The nanobody covered a patch of 4a-hydroxytetrahydrobiopterin dehydratase from Methanomicrobiales formed by the N-terminal loop and two helices, where hydrophobic side chains lay among polar and charged ones. All structures and binding effects described here came from computation, not experiment. Residues were numbered sequentially along each chain, not by an antibody scheme.

Target sequence: MECTPDQEGLAPLTRREIADLKSQVPDWRIEEGRLIRRFETAHFMDSIALVTEIARIAKEQEHYPDIRITEYRHVDVIWYSYRYGGITQNDLIMAAKVSAFAQSRSL

Starting nanobody: QVQLVETGGGLVQAGGSLRLSCATSGFDFSKNILGWYRQAPGKERELVASILTSRSTTYADSVKGRFTISRDNAKNTISLEMNSLKPDDTAVYYCNIGTLAGAPPDNWGQGTQVTVSS

In silico complex, binder last:
């Protein structure tokens, strides 16, 4: 699926709706109303490379995550729609695209 | 066994309307994304519209404002209301289970032909 532009009927998903779709993004957790996955890398430059690839995926869909690198090797990717104050369908679509990328790279 | 049966296609003049229907069985309809796809001769099958369990919808840019997808969880059906049809909308239309990312399952029905004359 492709992300929907912001003006076209986006709304936060309910907890039930997220639960129904969660099986397609099993490596992502819900924490404080955000959809989060932590990646572990071997070296700092691997963390930067991962962030760069995720950024390219985000740019293609024009929907962007929060990204955090901690302890040089922990990469948190966080989906949340600030305009709507919750997790929308676009956040789940993006989490699924990042998961497909990660699977293709054996991450 | 998943089954998907598309109906409602036909020949229509440009600017006309059609309503497609998809009867489904063999899976939990209420917990799945559903989508309409189309394939024109010599082209790859493309996603036209999707509807999530929340009834949130997405559309290909080429059909936005003209097509409307809907679902009826009581009848396990989805529909595609097509308005302001153009010759470029000529294709075989299919329904299927949708995915957030990746290809839909390989359980295609026969589809329904939509032909838009100029």
């Amino acid at each position: 699926m492709e992300c929907t532009p912001d003006q076209e009927g986006l709304a936060p998903l309910t907890r039930r709706e997220i639960a129904d779709l969660k099986s397609q993004v099993p490596d992502w957790r819900i924490e404080e109303g955000r959809l989060i996955r932590r990646f572990e890398t071997a070296h700092f430059m691997d963390s930067i490379a991962l962030v760069t690839e995720i950024a390219r995926i985000a740019k293609e869909q024009e929907h962007y995550p929060d990204i955090r690198i901690t302890e040089y090797r922990h990469v948190d990717v966080i989906w949340y729609s600030y305009r709507y104050g919750g997790i929308t369908q676009n956040d789940l679509i993006m989490a699924a695209k990042v998961s497909a990328f990660a699977q293709s790279r054996s991450l | 066994q998943v089954q998907l049966v598309e109906t409602g296609g036909g020949l229509v003049q440009a600017g006309g309307s059609l309503r497609l229907s998809c009867a489904t069985s063999g899976f939990d309809f209420s917990k799945n994304i559903l989508g309409w796809y189309r394939q024109a001769p010599g082209k790859e099958r493309e996603l036209v519209a999707s509807i999530l369990t929340s009834r949130s919808t997405t559309y290909a840019d080429s059909v936005k404002g003209r097509f409307t997808i809907s679902r009826d969880n009581a009848k396990n059906t989805i529909s595609l209301e097509m308005n302001s049809l153009k010759p470029d909308d000529t294709a075989v239309y299919y329904c299927n289970i949708g995915t957030l990312a990746g290809a839909p399952p390989d359980n295609w029905g026969q589809g329904t032909q939509v032909t838009v004359s100029s």

At the start, binder CDR2 met target M1, E17 and Q89, while CDR1 residue I33 lay against target M1 and L21. In CDR3, L100 contacted target M1, Q24, L92, I93 and A96, and framework K64 formed a salt bridge with target E8. All mutations were in the binder.

With L52F and S56F in CDR2, the modelled interface improved greatly. Position 52 left target M1 and Q89 for E17, D20 and L21. Position 56 exchanged a hydrogen bond to target Q89 for packing against M1, L13, L21, Q89 and I93, and binder T53 gained a hydrogen bond to E17. The two rings probably covered hydrophobic surface more fully, though their contributions were not separated. This design became the current lead.

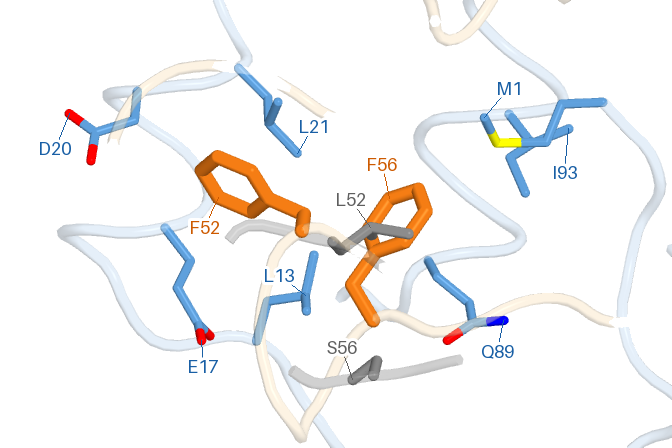
S56F and L52F, with old side chains in gray, new ones in orange and target residues, including M1, L13, E17, L21 and I93, in blue. Only one of the repeated predictions is pictured each time, with dashes for its possible hydrogen bonds; some don't hold up in repeat predictions, and the text doesn't count them.

I33V in CDR1 and T58Y in CDR2 ranked far worse than the current lead. The shorter valine kept target M1 but lost L21, and position 58 moved from M1 to E2. Both mutations thus gave up a hydrophobic contact, a possible reason for the decline. Neither was kept.

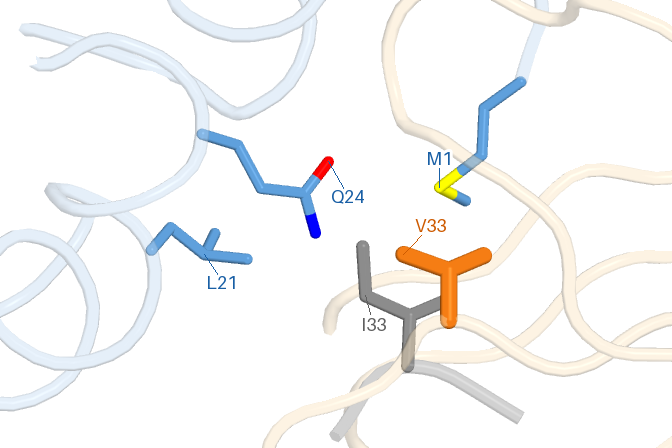
I33V beside target M1, L21 and Q24.

T57I and T58K in CDR2, with G98L in CDR3, were expected to reduce affinity and were not retained. Position 57 lost its backbone hydrogen bond to target Q89, and K58 traded packing on M1 for a hydrogen bond to the E2 backbone. L98 reached target M1, where glycine had made no steady contact, but this apparently did not offset the losses.

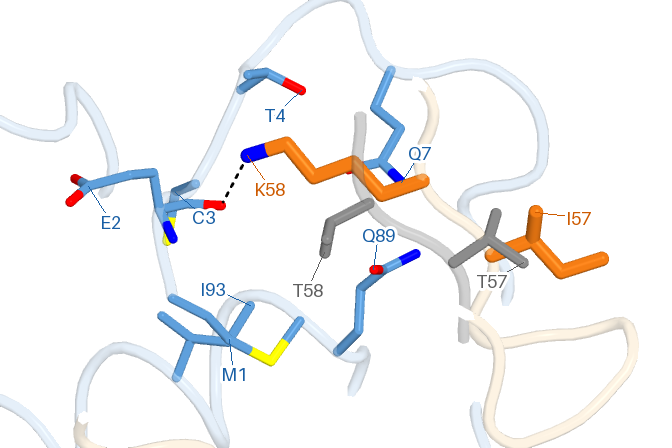
T58K and T57I with target M1, E2 and Q89.

The combination of K31D in CDR1, F52W and F56Y ranked worse, leaving the current lead in place. The binder shifted, with W52 occupying much of the former F56 site on target M1, L21, Q89 and I93. Y56 moved toward target G9 and L10 and hydrogen-bonded to T4. Contacts with target E17 from binder T53 and R55 were lost, and D31 brought a negative charge near the acidic target D20.

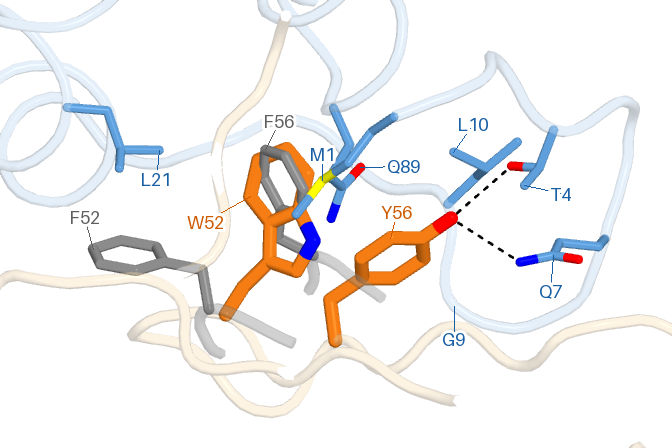
F56Y and F52W among target M1, T4, G9, L10, L21 and Q89.

S50N in CDR2 and L100Y in CDR3 ranked far worse and were discarded. No reliable binding arrangement was predicted. S50 had only grazed target M1, whereas L100 had rested on Q24 and L92. Tyrosine may have been too bulky there, but either mutation could have been responsible.

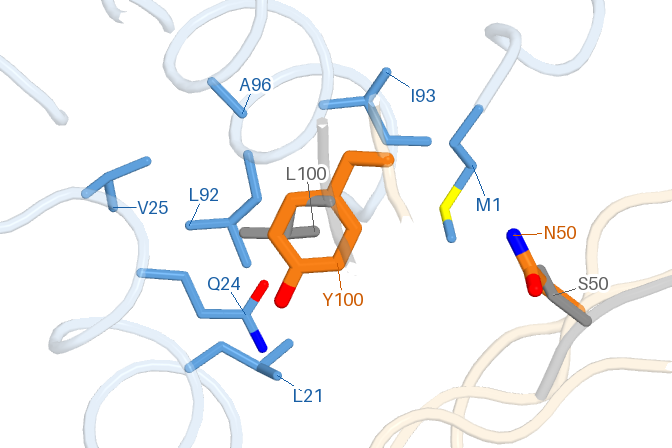
L100Y and S50N, overlaid on the earlier design's pose, with target M1, Q24 and L92.

The modelled interface deteriorated sharply with K31R, T53P and G102P, so none was carried forward. Proline, lacking threonine's hydroxyl, lost the hydrogen bond to target E17, and the salt bridge from binder R55 to E17 disappeared as the binder shifted. R31 packed against target D20 but approached the positively charged R16. In CDR3, P102 contacted target A100, where glycine had merely brushed M1.

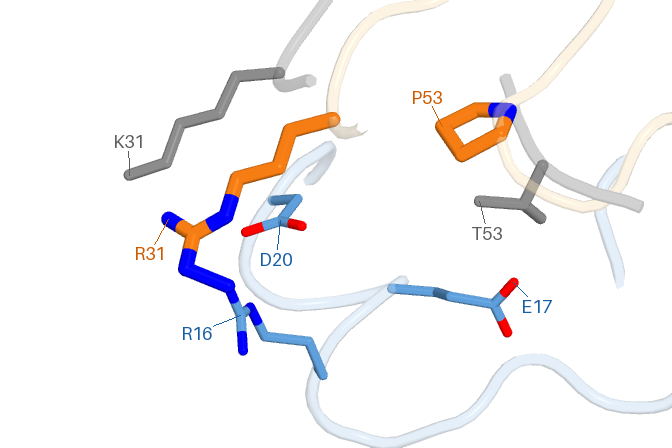
K31R and T53P near target R16, E17 and D20.

R55L in CDR2, paired with L100N, ranked far worse and was dropped. The complex could not be modelled with confidence. Leucine could not replace the R55 salt bridge to target E17, and asparagine put a polar group where L100 had met target Q24 and L92. Either loss was a plausible cause.

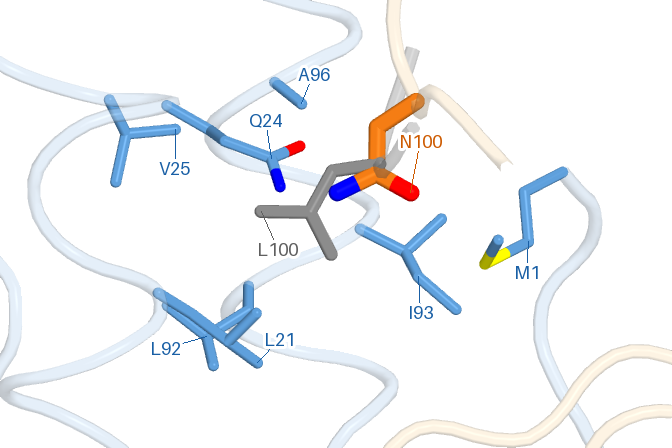
L100N, superimposed on the earlier design's pose, with target Q24, L92, I93 and A96.

T53S, T57I and the CDR3 mutation D106N were together expected to enhance affinity. S53 kept the hydrogen bond to target E17 with less packing, and this time I57 preserved the backbone bond to Q89. Position 106 had no steady target contact before or after. Binder K31 gained packing on target D20, and R55 on L13, but these modest differences did not clearly explain the gain. All three mutations entered the current lead.

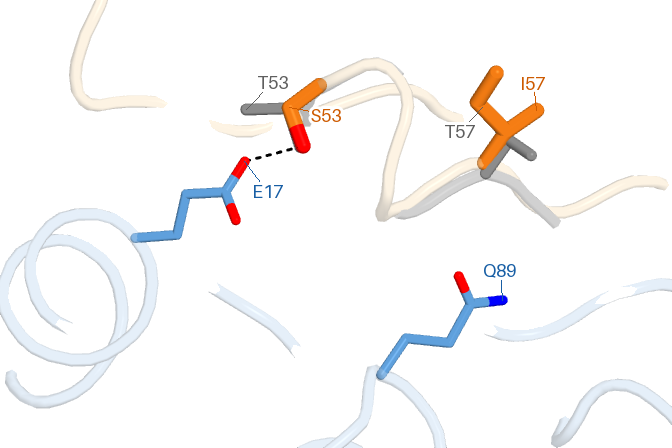
T57I and T53S with target E17 and Q89.

I33L with G98F ranked worse than the new lead and was set aside. L33 kept target L21 but exchanged M1 for Q24, while F98 packed on M1, where glycine had only skimmed Q24. Binder K31 and F52 both lost target D20, suggesting that the added bulk disturbed neighbouring contacts.

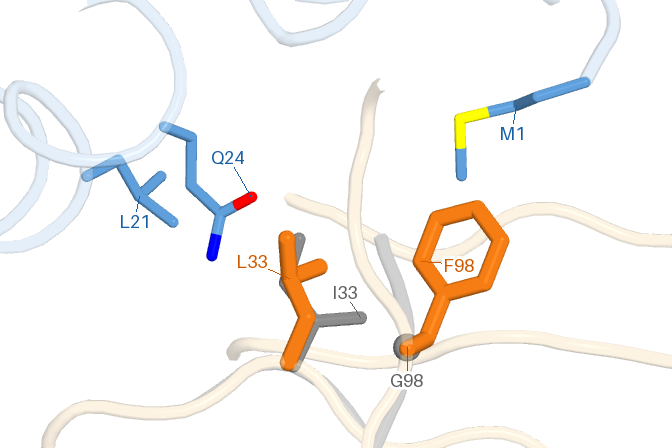
I33L and G98F around target M1, L21 and Q24.

Predicted affinity fell steeply with F56N and I57Q, and the current lead stood. N56 hydrogen-bonded to target Q89 and the A11 backbone and still touched L13, but lost M1, L21 and I93. Q57 retained the backbone bond to Q89. Binder F52 moved toward the vacated surface, leaving target E17 and D20, and S53 lost its bond to E17. New polar bonds seemed a poor substitute for the ring's packing.

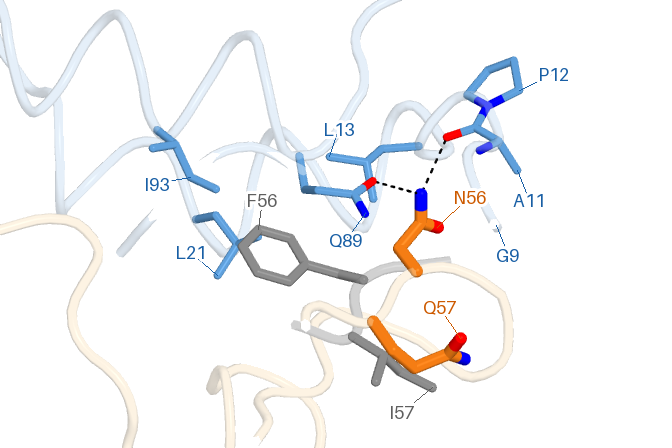
F56N and I57Q with target A11, L13, L21, Q89 and I93.

F52I and S53F made the modelled interface deteriorate greatly and were not adopted. F53 took over target E17, D20 and L21 from position 52, sacrificing the serine's hydrogen bond, while I52 contacted only M1. Binder F56 also lost target M1 and L21. Moving the ring along by one residue thus did not reproduce the original fit.

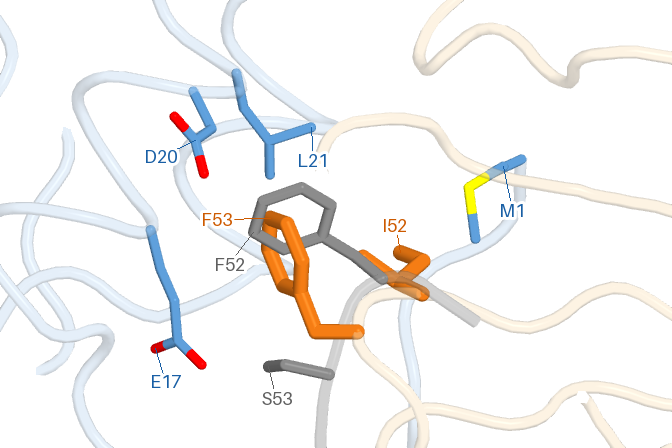
F52I and S53F against target M1, E17, D20 and L21.

The design carrying S53N and G98S ranked worse and was not kept. Asparagine maintained the hydrogen bond to target E17, and S98, like glycine, made only marginal contact. Apart from binder K31 losing its packing on target D20, the contacts offered little explanation.

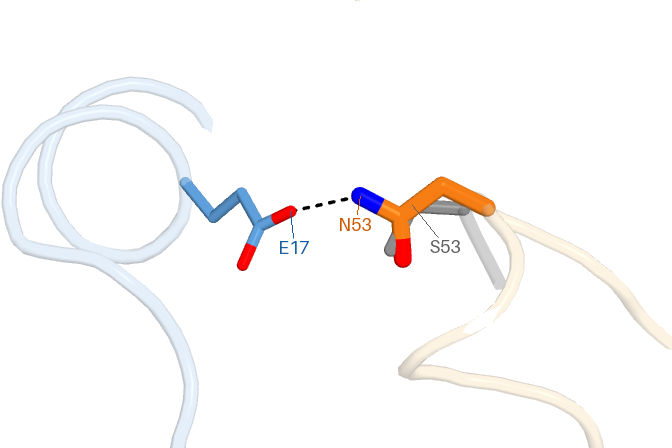
S53N next to target E17.

F56W and the CDR3 mutation T99R were expected to reduce affinity substantially, so the current lead remained. Tryptophan retained every target partner of F56 and added L92, while position 99 still only grazed M1 and Q24. However, binder I57 lost its backbone bond to target Q89, T58 lost M1 and F52 lost D20. The larger ring may have displaced its neighbours, although an effect of arginine was not excluded.

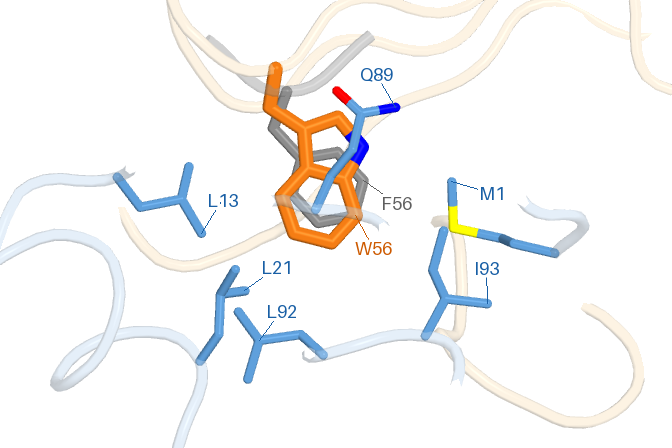
F56W amid target M1, L13, L21, Q89, L92 and I93.

With F52M and F56L, the design ranked far worse, and both phenylalanines stayed. M52 kept only target L21. L56 touched target L13, E17 and Q89 but no longer M1, L21 or I93, and the backbone bond from binder I57 to Q89 was lost. Hydrophobicity alone appeared insufficient without the breadth of the rings.

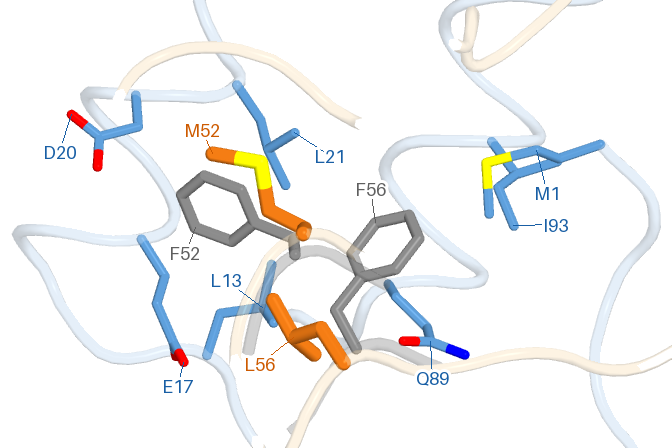
F52M and F56L with target M1, L13, E17, L21, Q89 and I93.

I33K, S50T and T99G ranked far worse and were abandoned. The prediction gave no dependable placement of the binder. S50 and T99 had been peripheral, whereas I33 had packed against target M1 and L21. A charge on that hydrophobic surface was a likely liability, but it was not tested alone.

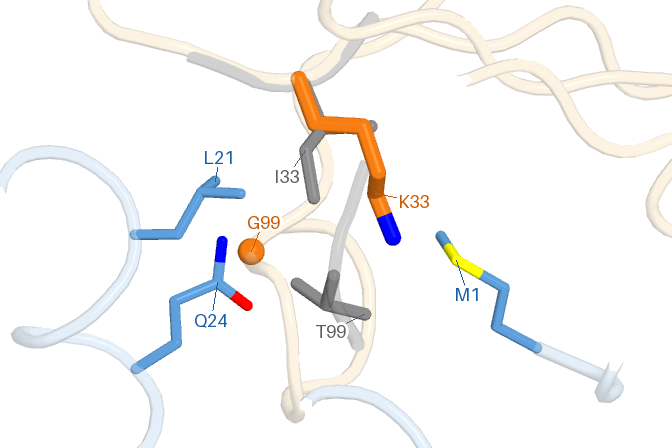
I33K and T99G, laid over the earlier design's pose, with target M1, L21 and Q24.

Under S53N, T58I and the CDR3 mutation A101V, the modelled interface deteriorated markedly, leaving the current lead unchanged. N53 kept the bond to target E17, I58 added I93 to the existing M1 contact, and V101 remained on A96. Binder K31 again lost target D20, but the contacts did not account for so large a decline.

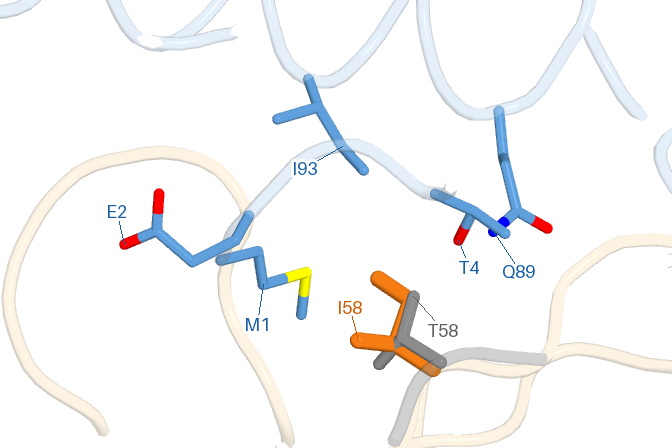
T58I near target M1 and I93.

The best design overall combined L52F, T53S, S56F, T57I and D106N. It ranked far better than the start, and its interface was predicted with confidence.

Final nanobody: QVQLVETGGGLVQAGGSLRLSCATSGFDFSKNILGWYRQAPGKERELVASIFSSRFITYADSVKGRFTISRDNAKNTISLEMNSLKPDDTAVYYCNIGTLAGAPPNNWGQGTQVTVSS

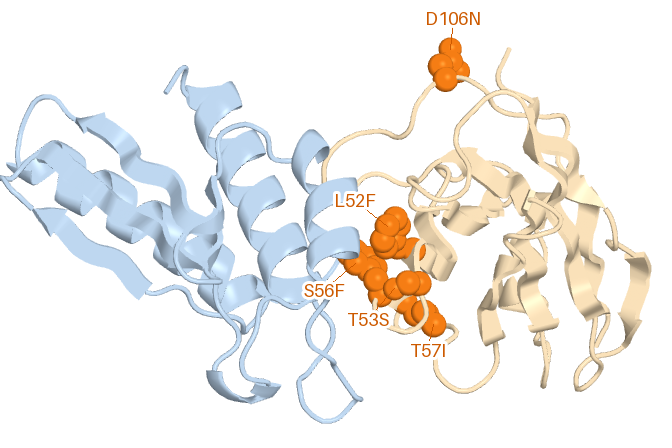
The whole final complex, with the target in pale blue, the binder in pale orange and side chains differing from the start as orange spheres.

The predictions favored a binder that covered the target's hydrophobic surface with closely sized side chains. Phenylalanine at binder position 56 spanned target M1, L13, L21 and I93, and another at 52 lay over E17, D20 and L21. Binder I33 on target M1 and L21, and L100 on Q24, L92, I93 and A96, supplied aliphatic packing. The favored polar contacts were a small hydroxyl at binder 53 and arginine at 55, both facing target E17, the K64 salt bridge to E8, and backbone bonds from binder 57 to Q89 and 100 to Q24.

Because mutations always came in groups, individual preferences remained inferences. The predictions argued against larger, aliphatic or polar replacements for the two phenylalanines, against polar or charged groups at binder 33 and 100, and against replacing T58 or G98 with larger residues. Extra contacts were generally not favored when they cost those already made with target E17, D20 or Q89.